# Nanobody substitutions against a HicB-like antitoxin

The target is a HicB-like antitoxin domain-containing protein from Candidatus Curtissbacteria.

Target sequence: MKFVSDQYTFRVIFESDEGGYHAYVPVLVGCHTWGKTLEEVRENIREAIKSHVGSLIKDGQKVPAEIGFEGLEIFSANELQSPRA

Starting nanobody, numbered sequentially: EVQLVESGGGLVQAGGSLRLSCAASGSISGVFVTGWYRQAPGKQRVVVASIFSTGEADYSNSVKGRFTISRDNAKNTVYLQMNSLKPEDTAVYYCWLEKRSGEKYWGQGTQVTVSS

A model of the two together, with the target as the first chain:
């Protein structure tokens, strides 16, 4: 199986967990890790992604691609007051 | 040193439901994720669903909307409610968990057979 792009992007969710963090990759179900620091978990999830994708390729499976993206929208409390309109 | 015992498998007609249970015992402290994998004949073991210690659940696309993973911390048991079953769901279902240390444990598997 060959890649269909020069780049692949994967969303990673990081959450606090028992004095550290766990991370998982929504489009790569089963791709997850835990780490004591954010730096450690970022390194661990990159390795987990490589391993997961490598297994998909070995098995002749498609590598999932993100179709869209996420953003964060930041509002002040003042902006969330009842607008005149 | 962790033992996982699955139960609830069996034969069911398409469209039916089953509930799998997985009881964990032994040195179970430090678990951050648990879930279910399945292996169909001649295929590799693939993920079905996972649930994290923080409560988030994740599902493969093939089971979203039909399967629900849940857990009962008091009983150290994880469940997989399987609804709207299809012949393609036929497999051995394995309970699995991972500790924050990276240690991974598997159950013995329970057969689920969905007849058309």

The structures and binding effects described here may be plausible, but all are computed rather than measured.

## 1. V33S and F52S

The binder's V33 (CDR1) rests against target H32, and its F52 (CDR2) against target H22, Y24 and H32. Judged against the starting design, our first reference, two serines confer greatly diminished predicted binding. No reliable pose emerges, probably because serine is too small and polar to cover those rings.

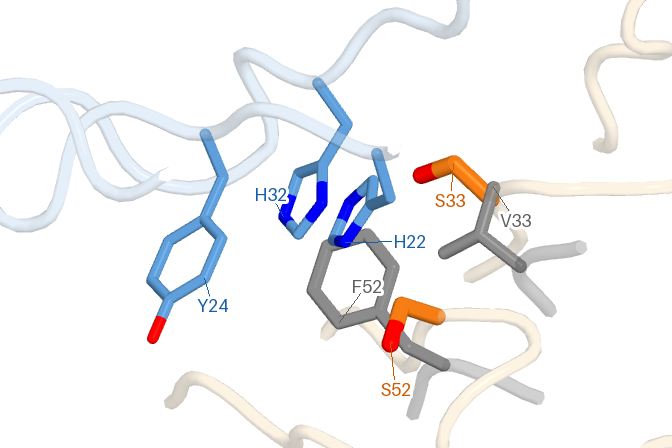
F52S and V33S near target H22, Y24 and H32, with old side chains gray, new ones orange and target residues blue. The close-ups each come from a single predicted structure, whose polar contacts are dashed; a bond that most other predictions lack is treated as absent in the text.

## 2. Y59P and R100H

Binder Y59 (CDR2) only grazes target V29, while R100 (CDR3) forms a salt bridge with target D17 and contacts E18 and W34. It seems from the prediction that this candidate binds less strongly than the reference. Its placement is uncertain. Histidine lacks arginine's reach and dependable charge, and proline may distort the backbone.

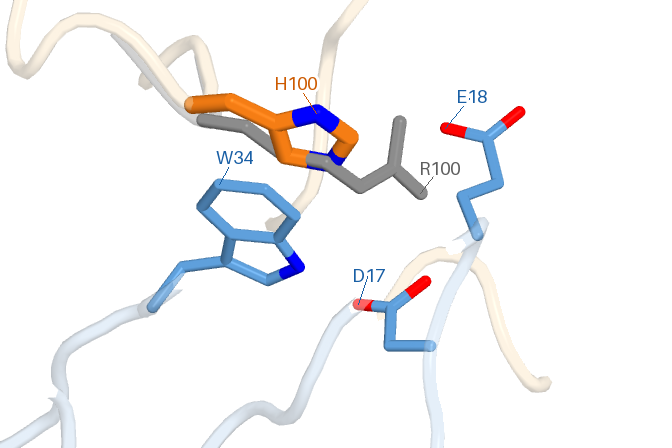
R100H beside target D17, E18 and W34.

## 3. F32W and S53W

Binder F32 (CDR1) nestles among target H22, H32, T33 and W34, and S53 (CDR2) hydrogen-bonds to target D17. The tryptophans appear to impair predicted binding severely. The complex cannot be modelled convincingly, perhaps through crowding or loss of the serine hydroxyl.

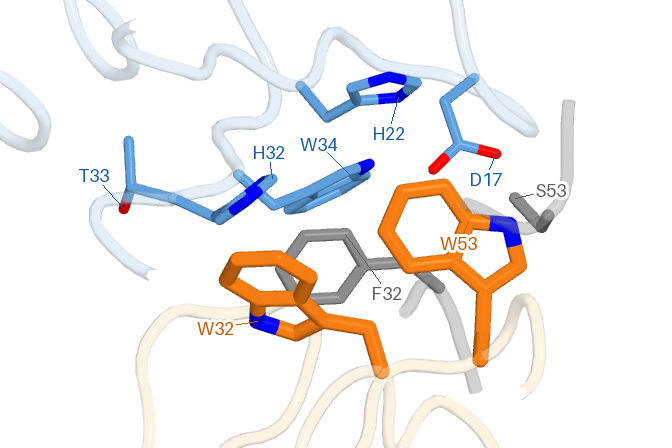
F32W and S53W with target D17, H22, H32, T33 and W34.

## 4. E56R and D58L

In CDR2, binder E56 lies against the like-charged target E15, and D58 brushes target Y24, P26 and V29. The affinity prediction is an improvement over the reference, so this candidate takes its place.

R56 makes a salt bridge with E15 and both hydrogen-bonds to and packs against Y24, which L58 also contacts. Turning repulsion into attraction and covering the tyrosine are both plausible gains, though their shares cannot be separated.

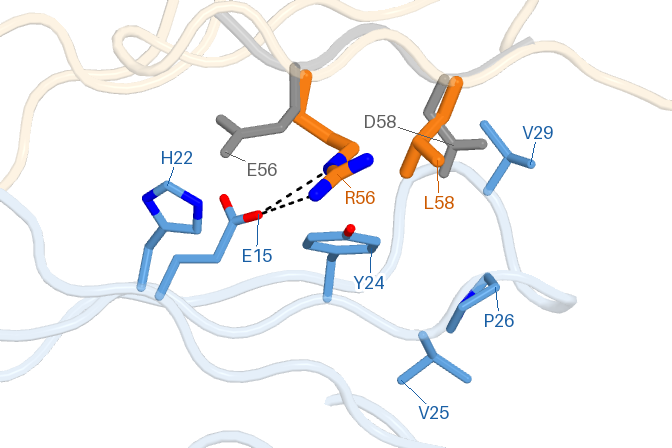
E56R and D58L near target E15, Y24, P26 and V29.

## 5. F32E and R100K

Binder F32 still occupies the target's H22/H32/T33/W34 patch, and R100 pairs with target D17. With these substitutions, predicted affinity falls sharply. There is no trustworthy pose. A carboxylate seems poorly suited to this aromatic patch, although the lysine could also contribute.

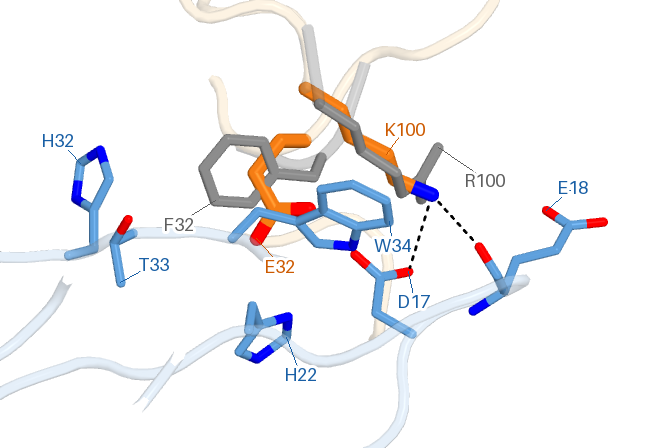
F32E and R100K with target D17, E18, H22, H32 and W34.

## 6. S50G and F52I

Binder S50 (CDR2) hardly reaches target V29, whereas F52 spans target H22, Y24 and H32. Against the reference, the pair confers much weaker predicted binding.

G50 remains marginal, and I52 keeps only Y24, although binder R100 gains packing against target D17. A branched side chain probably cannot replace the broad face of a ring, and glycine may add unwanted flexibility.

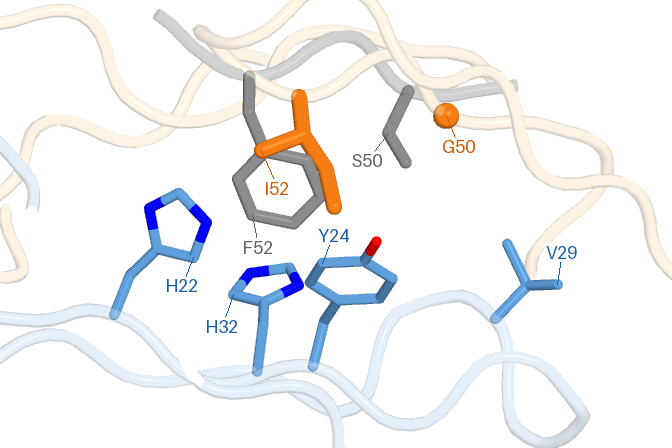
F52I and S50G near target H22, Y24, V29 and H32.

## 7. F32Y and R100K

Binder F32 meets target H22, H32, T33 and W34, while R100 reaches target D17, E18 and W34. This candidate is predicted to bind more strongly than the reference, and both substitutions carry forward.

Y32 packs against H22, T33 and W34 and hydrogen-bonds to the T33 backbone. K100 gives up the salt bridge but hydrogen-bonds to the E18 backbone and retains W34. Elsewhere, binder V47 gains contact with target G30, and binder T54 gains packing on target D17 while losing a hydrogen bond to E15. Candidate 5 also had K100, so its setback points to the glutamate at binder position 32.

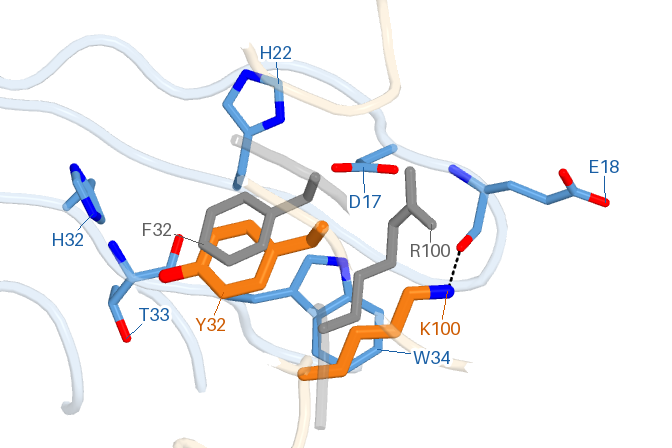
F32Y and R100K with target D17, E18, H22, T33 and W34.

## 8. V33I and E98D

Binder V33 leans on target H32, which E98 (CDR3) only skims in the current reference. The substitutions appear to improve predicted binding, making this the new reference.

I33 preserves the packing, and D98 hydrogen-bonds to H32. The shorter acid may position its carboxylate better, while isoleucine may fill the space more fully.

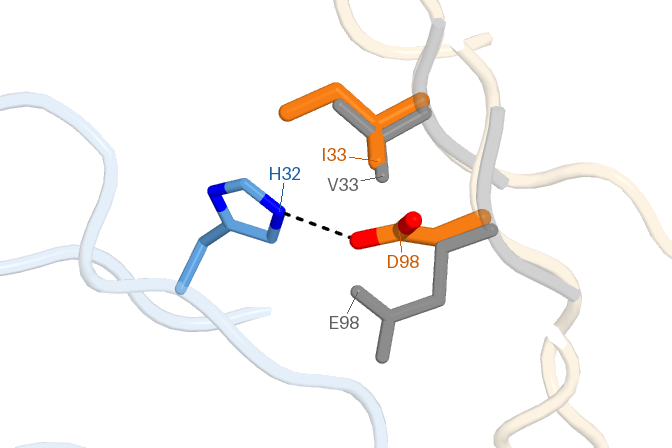
V33I and E98D around target H32.

## 9. Y32R and D98H

In the reference, binder Y32 contacts target H22, H32, T33 and W34, and D98 hydrogen-bonds to target H32. The affinity forecast is a steep decline. No dependable pose is found, plausibly because the aromatic ring and the carboxylate disappear together.

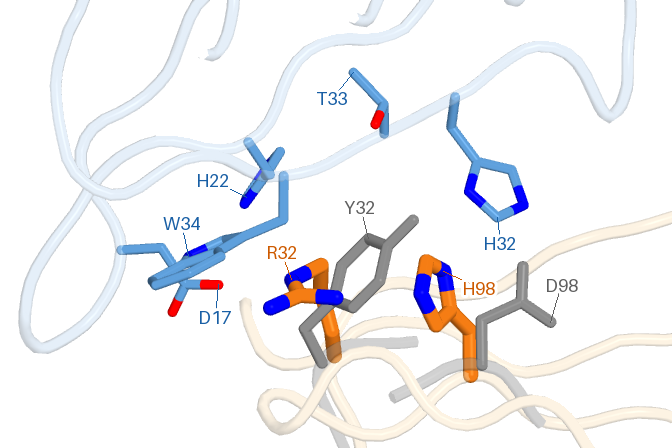
Y32R and D98H near target H22, H32, T33 and W34.

## 10. Y32M and D98Q

The same binder pair changes: Y32 on the aromatic patch and D98 at target H32. With methionine and glutamine, computed affinity drops a long way.

M32 still reaches target H22, T33 and W34, but Q98 scarcely meets H32. Binder K100 gains a salt bridge with target D17, while S53 loses its hydrogen bond there. The weakened hold on H32 may outweigh the new ion pair.

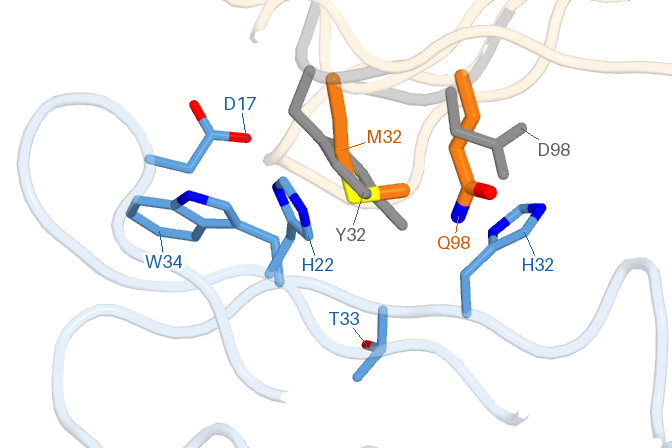
Y32M and D98Q with target D17, H22, H32, T33 and W34.

## 11. Y32E and R56K

Binder Y32 covers the patch around target W34, while R56 pairs with target E15 and lies on Y24. Relative to the reference, these substitutions confer far poorer predicted binding, with no credible pose. Glutamate at binder position 32 is again suspect, so this says little about lysine at 56.

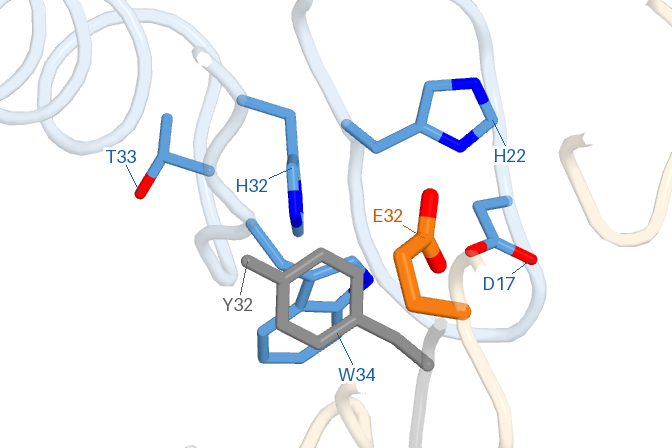
Y32E among target H22, H32, T33 and W34.

## 12. F52Y and L58V

Binder F52 touches target H22, Y24 and H32, and L58 shares Y24. The model suggests that this candidate binds much less strongly than the reference.

Y52 keeps H22 and Y24 but loses H32, while V58 still meets Y24. The added hydroxyl may shift the ring, though these modest contact changes do not fully explain so large a drop.

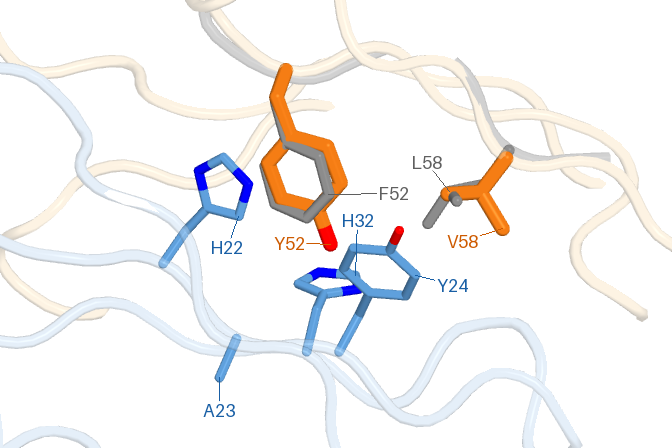
F52Y and L58V near target H22, Y24 and H32.

## 13. F52Y and D98L

Binder F52 and D98 both engage target H32, through packing and a hydrogen bond respectively. Replacing them appears to impair predicted binding greatly, and the docking is unresolved. Leucine cannot supply that hydrogen bond, and a second setback with Y52 adds to the suspicion that its hydroxyl fits poorly.

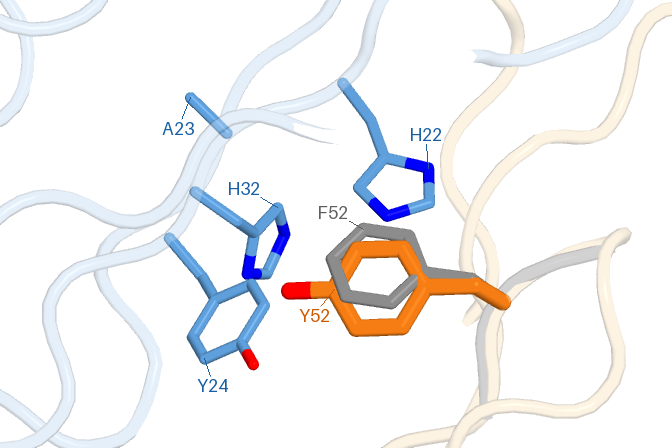
F52Y, laid onto the earlier design's pose, near target H22, Y24 and H32.

## 14. Y32A and T54R

Binder Y32 sits on the aromatic patch, and T54 (CDR2) tucks against target D17 and H22. The predicted affinity shows a large decline from the reference. No convincing complex forms in the model. Alanine removes most of the packing surface, and arginine may be too bulky despite the nearby acid.

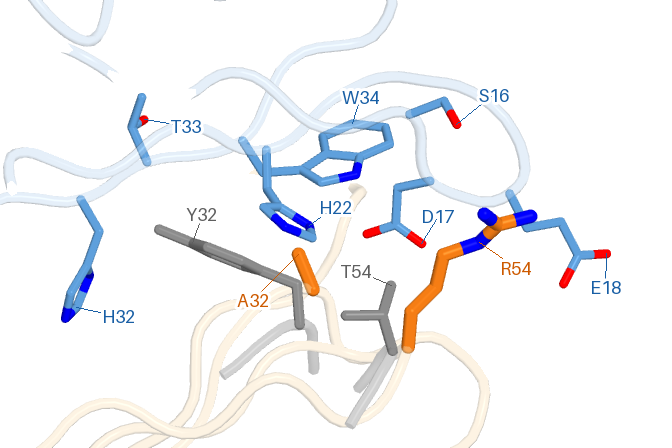
Y32A and T54R with target D17, H22, H32, T33 and W34.

## 15. Y32F and D98R

Binder Y32 contacts target H22, H32, T33 and W34, with D98 bonded to H32. With these substitutions, modelled affinity falls.

F32 retains only T33 and W34, and R98 hydrogen-bonds to the H32 backbone. Keeping a ring and a polar contact may explain why the loss is milder than in candidates 9 and 10.

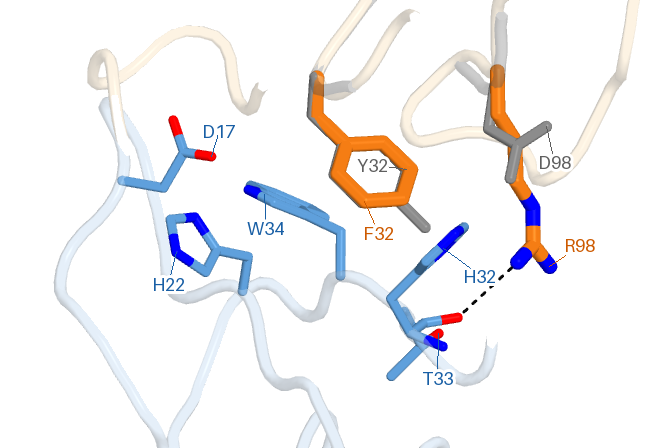
Y32F and D98R near target H22, H32, T33 and W34.

## 16. Y32I and F52S

Binder Y32 and F52 share target H22 and H32, extending to W34 and Y24 respectively. Compared with the reference, this pair confers greatly reduced predicted binding. The binder has no reliable placement, presumably because both central rings are gone.

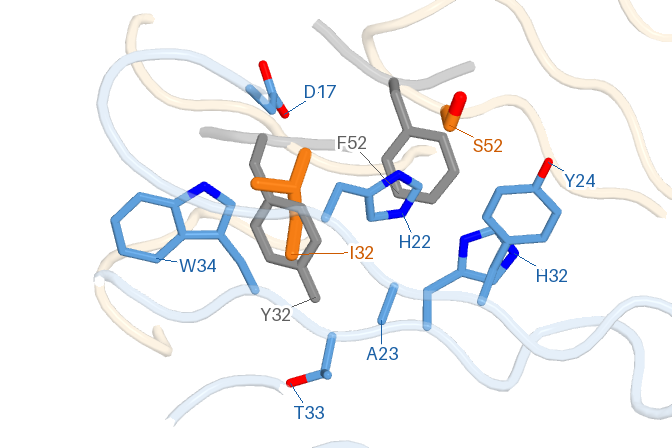
Y32I and F52S with target H22, Y24, H32 and W34.

## 17. T54I and K100P

Binder T54 rests on target D17 and H22, while K100 bonds to the target's E18 backbone and contacts W34. This candidate seems, computationally, to bind far less strongly than the reference. Its pose is undetermined. Isoleucine puts a nonpolar group beside an acid, and proline removes the lysine amine and may reshape CDR3.

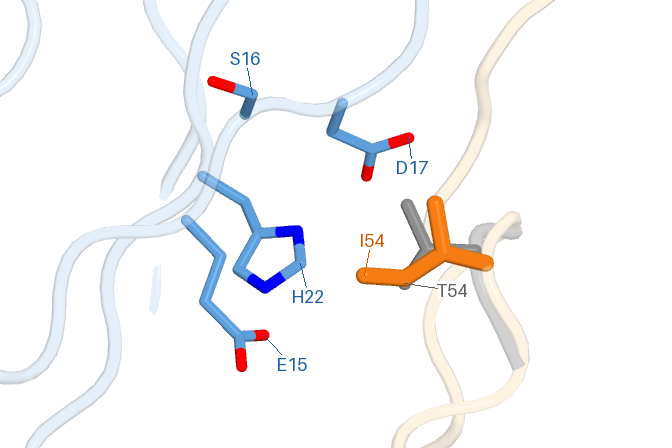
T54I near target E15, S16, D17 and H22.

## The resulting design

Candidate 8 is the best overall, with a confidently modelled interface and much stronger predicted binding than the start. It carries F32Y, V33I, E56R, D58L, E98D and R100K.

Final sequence: EVQLVESGGGLVQAGGSLRLSCAASGSISGVYITGWYRQAPGKQRVVVASIFSTGRALYSNSVKGRFTISRDNAKNTVYLQMNSLKPEDTAVYYCWLDKKSGEKYWGQGTQVTVSS

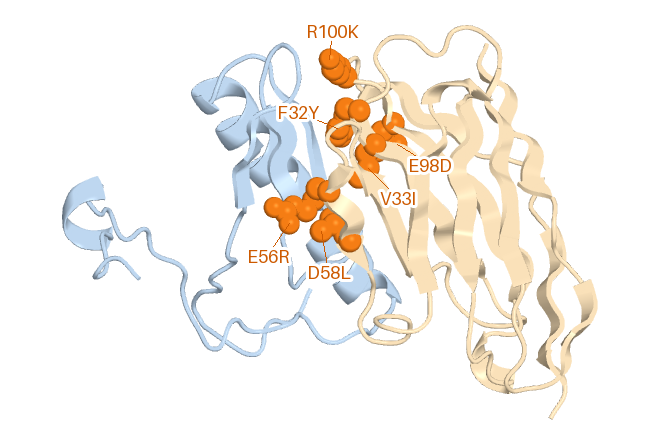
The final complex, with the target pale blue, the binder pale orange and the side chains that differ from the start as orange spheres.

## What this target wants

The predictions favor two binder rings, Y32 and F52, over the target's strand residues H22, Y24, H32, T33 and W34. Around them, binder I33 and W96 pack against target H32, D98 offers it a short hydrogen-bonding acid, and L58 adds nonpolar cover to target Y24.

Along the target's acidic edge, the models favor positive binder residues, R56 by E15 and K100 by E18, with small polar S53 and T54 beside D17. Framework Q44 and V47, never varied, contact target D59 and V29/G30 respectively.

The predictions argue against charged, aliphatic or oversized side chains at binder position 32, replacing F52, removing the acid at 98, adding bulk at 53 or 54, an acid facing target E15, and proline at 59 or 100. Because every candidate pairs two substitutions, most of these single-position preferences remain inferences.